# Mutating a minibinder against a Bacteroidota N-acetyltransferase

The target is an N-acetyltransferase from Bacteroidota.

Target sequence: MDNERIIVQLELSEQRGMFFIEKEGEKIAFMTFRYSDNFHIIVDHTRVNDTYRNKGYAKLLLEHMVNYAKKNQFIIIPVCSFVSYELSHNPDYKNLAKE

Starting binder: SQEARMIREEIEFTLEDIADLERELRELEESGEAGSEKGRKRRRFIERDIRLYRERLRELEEELRKEEAAAQ

Predicted complex (target, then binder):
């Protein structure tokens, strides 16, 4: 049996969105955001279920979030500590965050 | 609506985070490290995060009320 690909899904509504990874009908990792205005999104919650920690899922979710922000010309307002740390300390993510 | 469903889901996640932090606080208070400088600093951070998540929970509940009222 081949290893399953890790697929990051995106769910959107009028005021918010969520990037997530699902296994067996359960969201095992997710990252939520809200639209602040036409130019900013607030990224406010990141969670990875304990049994799936240390597999790079939070960083994968962030990669998708960053690509989304770039594509739609959003600046990220990081409220959650993981995203705030990564955007502050990873040079690949310069100019994507507002304090 | 999809907005309301996603708000309810965020409420559930926020409640889980609060519960996890409350459990961590109890474990810290029961540990041999609770009185140390490191333990007191960690306690303050946990307590701050609980307050922030409770405030977020109140905001989410208000957003849900507005969304459900708008759907009427």
């Amino acid at each position: 049996m081949d290893n399953e690909r890790i697929i990051v899904q995106l769910e959107l509504s009028e005021q918010r969105g969520m990037f997530f990874i699902e296994k067996e009908g359960e969201k095992i990792a997710f990252m939520t955001f809200r639209y602040s205005d036409n130019f900013h999104i607030i990224v406010d919650h990141t969670r990875v279920n304990d049994t799936y920690r240390n597999k790079g899922y939070a960083k994968l979710l962030l990669e998708h979030m960053v690509n989304y922000a770039k594509k739609n010309q959003f600046i990220i307002i990081p409220v959650c500590s993981f995203v705030s740390y990564e955007l502050s300390h990873n040079p690949d993510y310069k100019n994507l965050a507002k304090e | 609506s999809q907005e309301a469903r996603m708000i309810r889901e965020e409420i559930e996640f926020t409640l889980e985070d609060i519960a996890d932090l409350e459990r961590e606080l109890r474990e810290l208070e029961e540990s041999g490290e609770a009185g140390s400088e490191k333990g007191r600093k960690r306690r303050r951070f946990i307590e701050r995060d609980i307050r922030l998540y409770r405030e977020r929970l109140r905001e989410l509940e208000e957003e849900l009320r507005k969304e459900e009222a708008a759907a009427q």

Every structure and effect described here is a prediction, and no binding measurements are involved.

## The binder's helices at the target's Arg16

Our calculations indicate that Leu60His is neutral toward complex formation. On the binder's second helix, Leu60 only grazes the target's Arg16, and histidine just brushes Arg16 and Asp44. The binder's Arg56 loses both an attraction to the target's Asp44 and a repulsion from Arg16, while its Asp20 loses a salt bridge to Arg47. The starting design remains the parent.

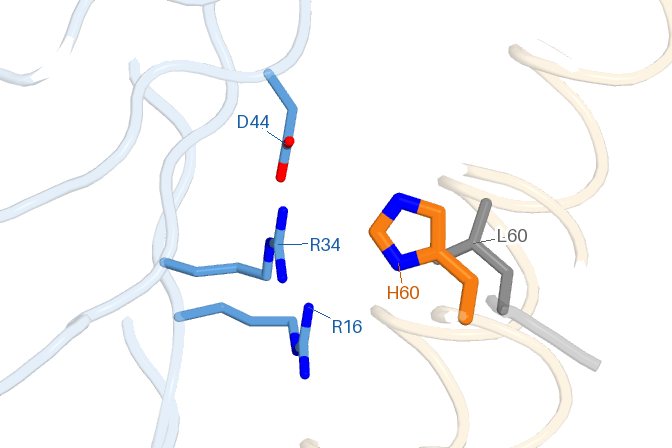
Leu60His is shown with the target's Arg16, Arg34 and Asp44, the old side chain in gray, the new one in orange and target residues in blue. Throughout, dashed lines are the polar contacts of just the one model drawn; some don't hold up in repeat predictions, and the text doesn't count them.

Judged against the parent, the Gln2Phe/Glu10Gln mutant's predicted hold is far looser. On the first helix, Gln2 hydrogen-bonds to the backbone of the target's Leu12, which a phenylalanine side chain cannot do, and Glu10 pairs with the target's Arg16. The mutant cannot be placed reliably, and neither mutation can be singled out.

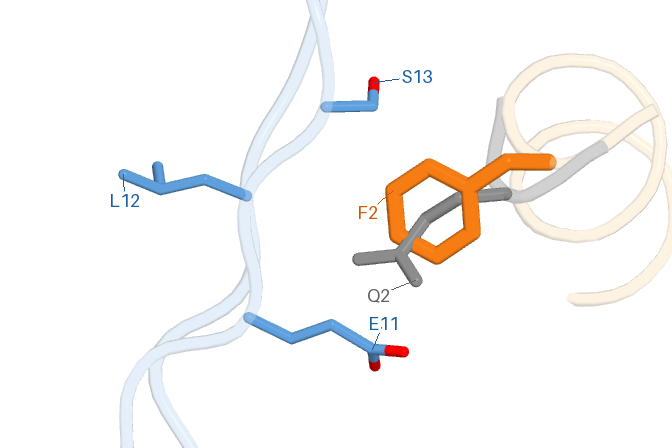
Gln2Phe is shown with the target's Glu11, Leu12 and Ser13.

## The strand surface from Phe30 to Arg47

For Phe13Met/Asp17Glu, computed binding is weaker than the parent's. The binder's Phe13 lies against the target's Met18, Lys27 and Phe30; methionine trades Lys27 for Thr32. One turn along, Glu17 keeps aspartate's salt bridge to the target's Arg47 but loses its hydrogen bond to His45. Either change could contribute.

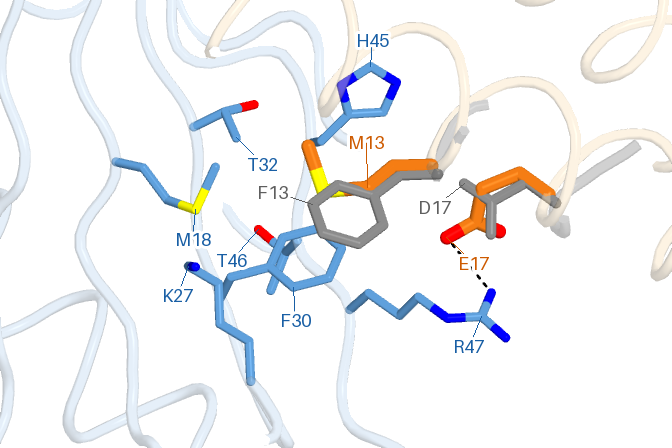
Phe13Met/Asp17Glu is shown with the target's Met18, Lys27, Phe30, Thr32, His45 and Arg47.

After Phe13Tyr/Asp17Asn, the binder likely binds much more loosely, and no dependable complex emerges. Tyrosine adds a hydroxyl to a packed ring, while asparagine removes the charge that pairs with the target's Arg47.

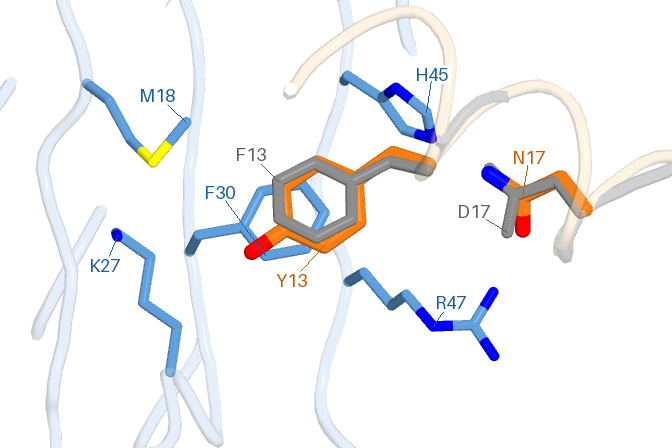
Phe13Tyr/Asp17Asn is overlaid on the parent's pose, near the target's Met18, Phe30, His45 and Arg47.

The Phe13Gln/Asp17Arg mutant is expected to bind far less avidly than the parent. Its position is uncertain, but it gives up the aromatic ring and would present a positive charge to the target's Arg47, both plausible penalties.

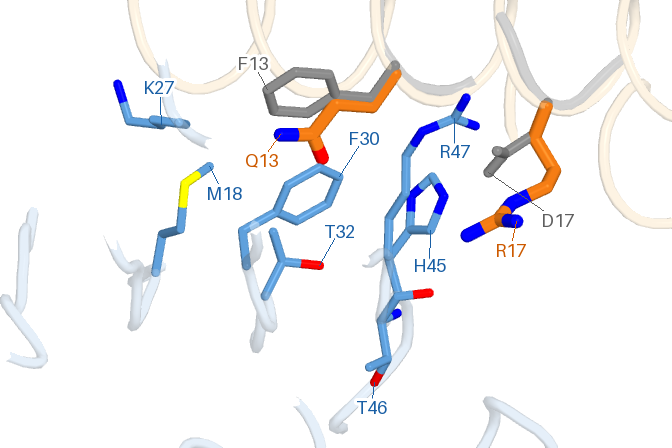
Phe13Gln/Asp17Arg is overlaid on the parent's pose, near the target's Met18, Phe30, His45 and Arg47.

Asp17Glu alone strongly disfavors complex formation in our calculations, leaving no trustworthy pose. The charge is unchanged, so aspartate's shorter reach to the target's His45 and Arg47 probably matters. The contacts do not explain why the same mutation costs less alongside Phe13Met.

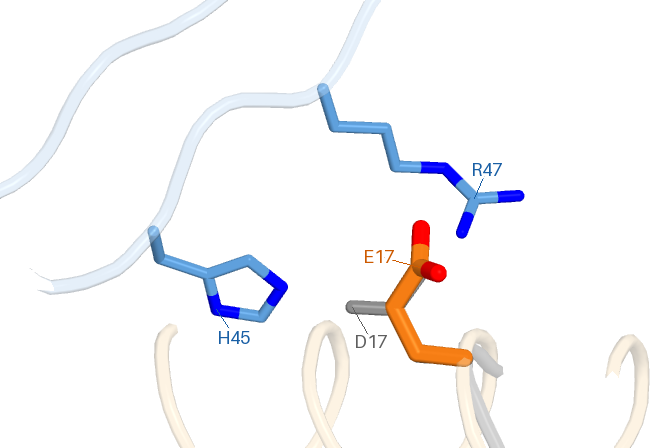
Asp17Glu is overlaid on the parent's pose, beside the target's His45 and Arg47.

## Around the target's Asp44 and His45

Thr14Leu/Arg56Val gives a firmer modelled hold than the parent. Thr14 scarcely reaches the target's His45, whereas leucine packs against it. Arg56 pairs with the target's Asp44 but sits near its Arg16 and Arg34; valine rests on Asp44 without that repulsion. The binder's Glu59 and Glu63 gain salt bridges to Arg34, and its Asp49 a hydrogen bond to the target's Ser81, though its Asp20 lets go of Arg47.

Added packing and relief of crowded positive charge may both help, but their shares cannot be separated. This mutant becomes the parent.

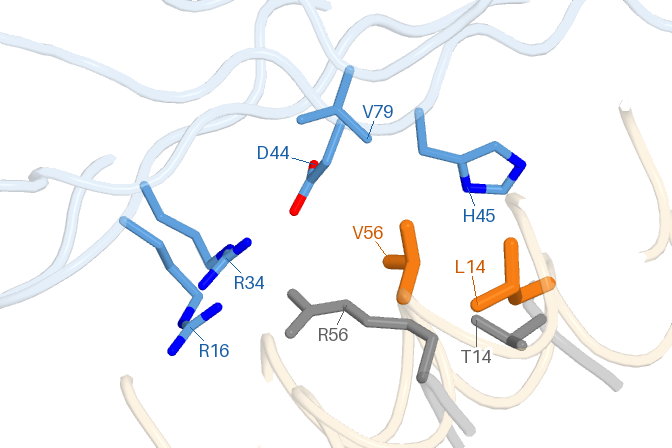
Thr14Leu/Arg56Val is shown with the target's Arg16, Arg34, Asp44, His45 and Val79.

With Glu10Gln, predicted binding is stronger than the new parent's. Glu10 pairs with the target's Arg16 but also lies close to its negative Asp44. Glutamine, similar in size but neutral, hydrogen-bonds to Thr32 and Asp44 and packs against Thr32 and His45. Replacing repulsion with a compatible polar group apparently outweighs the lost salt bridges, including those of the binder's Glu63.

The mutation is carried forward. Its benefit here casts suspicion on Gln2Phe in the earlier pair, although the background differed.

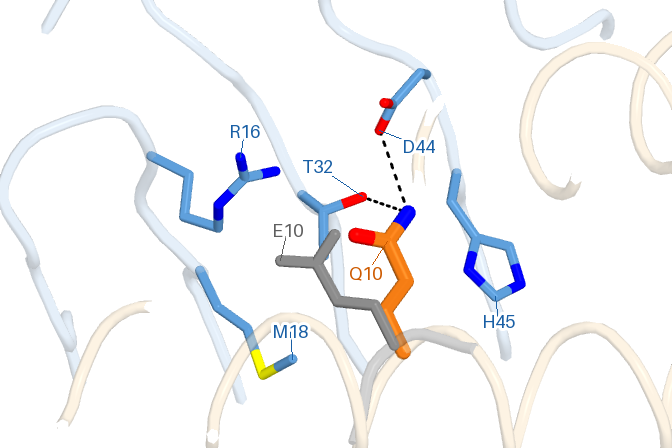
Glu10Gln is shown with the target's Arg16, Thr32, Asp44 and His45.

## The Ser13–Arg16 turn and neighboring strands

After Glu3Asp/Phe13Arg, binding is likely to be much looser, with no reliable placement. The binder's Glu3 hydrogen-bonds to the target's Ser13 and the backbone of Glu14 and Gln15, and pairs with Arg16. Aspartate may be too short for this network, while the new arginine replaces a ring that now rests on the target's Phe30 and positive Arg47.

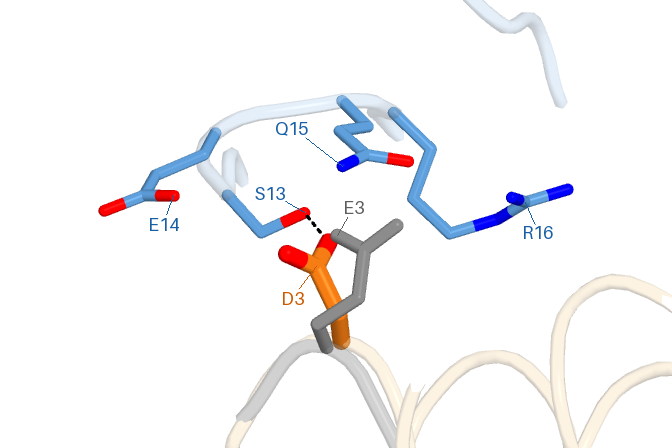
Glu3Asp is shown with the target's Ser13, Glu14, Gln15 and Arg16.

The Gln10Tyr mutant is predicted to bind far less avidly than the parent. Tyrosine packs against the target's Arg16, Met18 and Thr32 and hydrogen-bonds to the Gly17 backbone, but abandons glutamine's contacts with Asp44 and His45 and its hydrogen bond to Thr32. The binder's Phe13 also moves from Arg47 toward Met18 and Lys27. Despite the new contacts, the site seems to suit a slimmer neutral side chain.

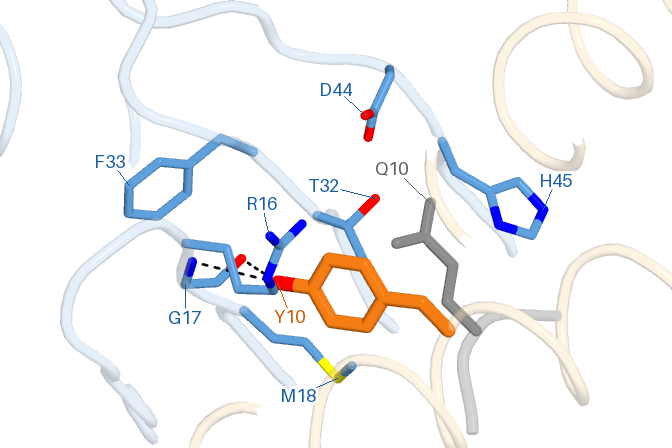
Gln10Tyr is shown with the target's Arg16, Gly17, Met18, Thr32, Asp44 and His45.

Our calculations indicate that Glu3His/Gln10Asn strongly disfavors the complex, whose geometry becomes uncertain. Histidine lacks the negative charge that complements the target's Arg16, and asparagine may fall short of Thr32 and Asp44.

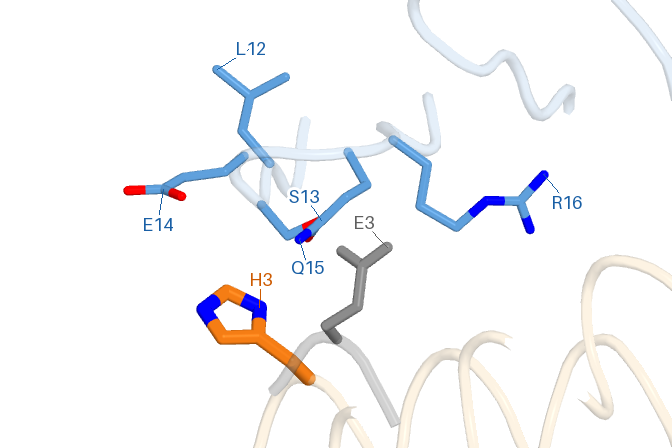
Glu3His is shown with the target's residues Leu12 through Arg16.

Against the parent, Glu3Ile/Asp17Arg has a far looser computed hold and no credible pose. Isoleucine's side chain cannot hydrogen-bond to the target's turn, and arginine would again face the target's Arg47. Both acidic anchors go at once, so the blame cannot be divided.

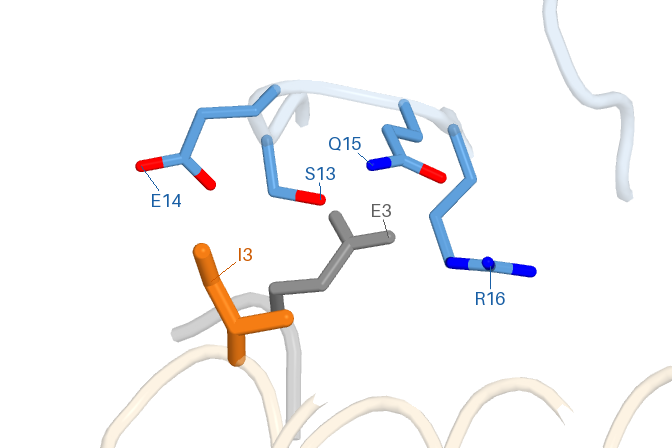
Glu3Ile is overlaid on the parent's pose, beside the target's residues Ser13 through Arg16.

## The target's Arg34

For Glu59Asp, predicted binding is on par with the parent's. The shorter acid on the second helix still pairs with the target's Arg34, and the binder's Glu63 regains salt bridges to Arg16 and Arg34 without an overall benefit. Length seems less critical here than at binder position 17. The parent keeps Glu59.

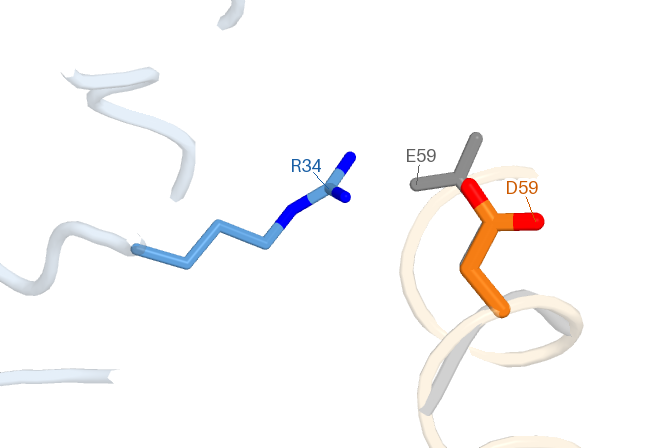
Glu59Asp is shown with the target's Arg34.

## From the target's Glu11 to Ser81

After Met6Leu/Leu14Asn, the binder likely binds much more loosely. Met6 lies across the target's Glu11, Ser13, Arg16 and Gly17, and branched leucine misses Gly17. Asn14 exchanges packing on the target's His45 for a hydrogen bond, while the binder's Gln10 loses its bonds to Thr32 and Asp44. The pair may disturb how the first helix sits.

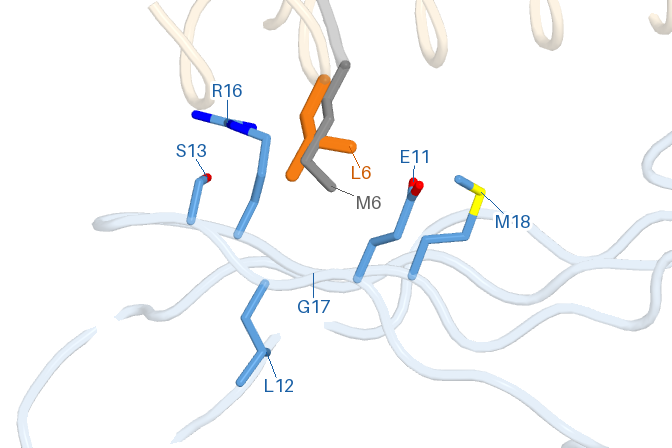
Met6Leu is shown with the target's Glu11, Ser13, Arg16 and Gly17.

The Glu3Asn/Asp49Phe mutant is expected to bind far less avidly, and cannot be positioned with confidence. Asparagine removes both length and charge at the target's Ser13–Arg16 turn. On the second helix, phenylalanine cannot reproduce Asp49's hydrogen bond to the target's Ser81.

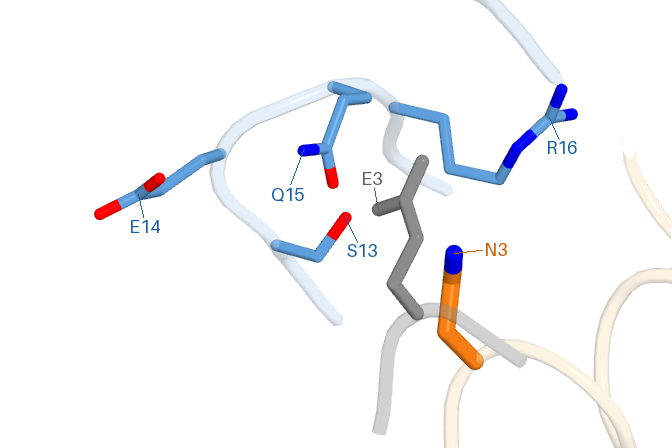
Glu3Asn is shown with the target's Ser13, Glu14, Gln15 and Arg16.

By our calculations, Leu14Asn/Asp17Trp strongly disfavors complex formation. Asn14 now makes only marginal contact with the target's His45. Tryptophan packs on that histidine but forfeits aspartate's hydrogen bond to it and the salt bridge to Arg47. Bulk appears a poor substitute, though both mutations may contribute.

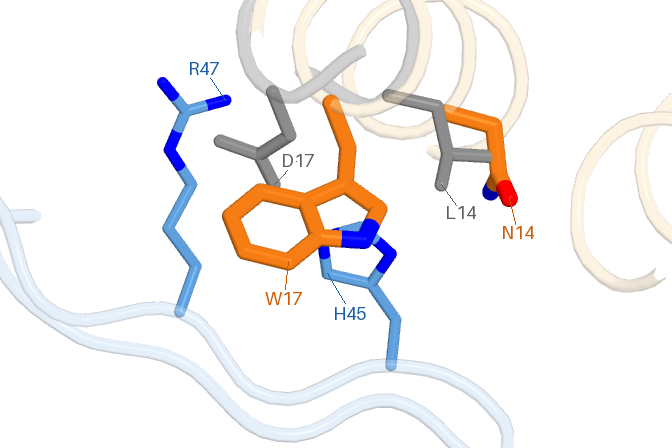
Leu14Asn/Asp17Trp is shown with the target's His45 and Arg47.

The modelled hold of Met6Glu/Leu14Thr is far looser than the parent's, with no settled pose. Glutamate would put a negative charge beside the target's Glu11, and threonine restores a residue that hardly reached His45. Since the starting design tolerates Thr14, Glu6 is the likelier culprit, though it is not tested alone.

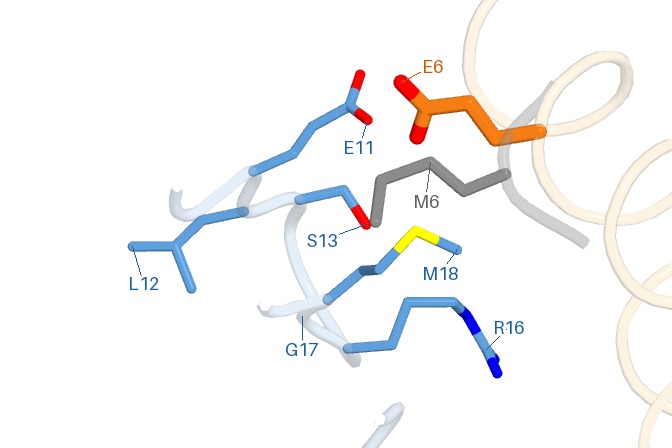
Met6Glu is overlaid on the parent's pose, near the target's Glu11, Ser13, Arg16 and Gly17.

## The second helix at the target's Val79 and Arg34

For Leu52Val/Leu60His, computed binding is stronger than the parent's. Leu52 only skims the target's Val79 and Ser81, whereas the smaller valine packs on Val79. His60 rests against the target's Arg34, where leucine had only grazed Arg16. The binder's Phe13 gains packing on Met18 and Lys27 and a backbone hydrogen bond to Arg47, while its Gln10 loses the bond to Thr32.

The helices may be settling into a better fit. Leu60His alone was neutral in the starting design, but the background has changed, so valine cannot take sole credit. Both mutations are kept.

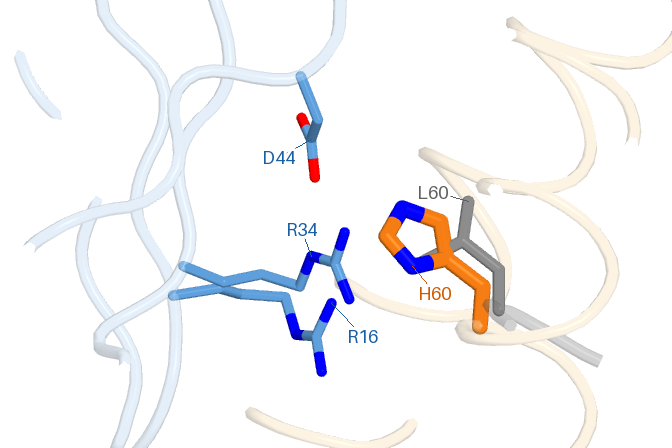
Leu60His is shown with the target's Arg16, Arg34 and Asp44.

## What this target wants from a binder

The best design carries Glu10Gln/Thr14Leu/Leu52Val/Arg56Val/Leu60His. It has a confidently modelled interface and is predicted to bind far better than the starting design.

Final binder: SQEARMIREQIEFLLEDIADLERELRELEESGEAGSEKGRKRRRFIERDIRVYREVLREHEEELRKEEAAAQ

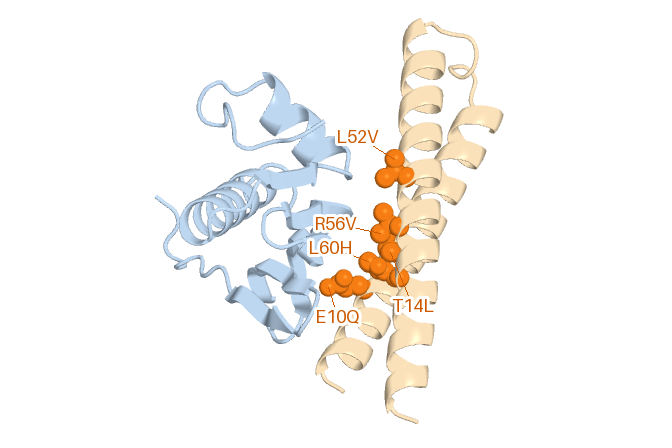
The whole final complex is shown with the target in pale blue, the binder in pale orange and the side chains that differ from the start as orange spheres.

On the binder's first helix, the predictions favor a short acid at position 17 for the target's His45 and Arg47, and a slim neutral amide at 10 beside Thr32 and Asp44. Both preferences rest on single mutations, although Gln10's hydrogen bonds are absent from the final model. Paired mutations also support keeping Gln2 and Glu3 at the target's Leu12–Arg16 segment, Met6 across Glu11 and Gly17, Phe13 on Met18 and Phe30, and Leu14 on His45.

On the second helix, they favor compact valines at 52 and 56, against the target's Val79 and Asp44, together with His60 at Arg34. Either acid serves at 59, and Asp49 supplies a hydrogen bond to the target's Ser81.

The predictions argue against lengthening Asp17, putting tyrosine at binder position 10, or facing the target's charges with like charges. They also caution against removing the acids at 3 and 17 or the ring at 13. An extra salt bridge does not by itself improve predicted binding; the side chain must also suit the space and the neighboring charges.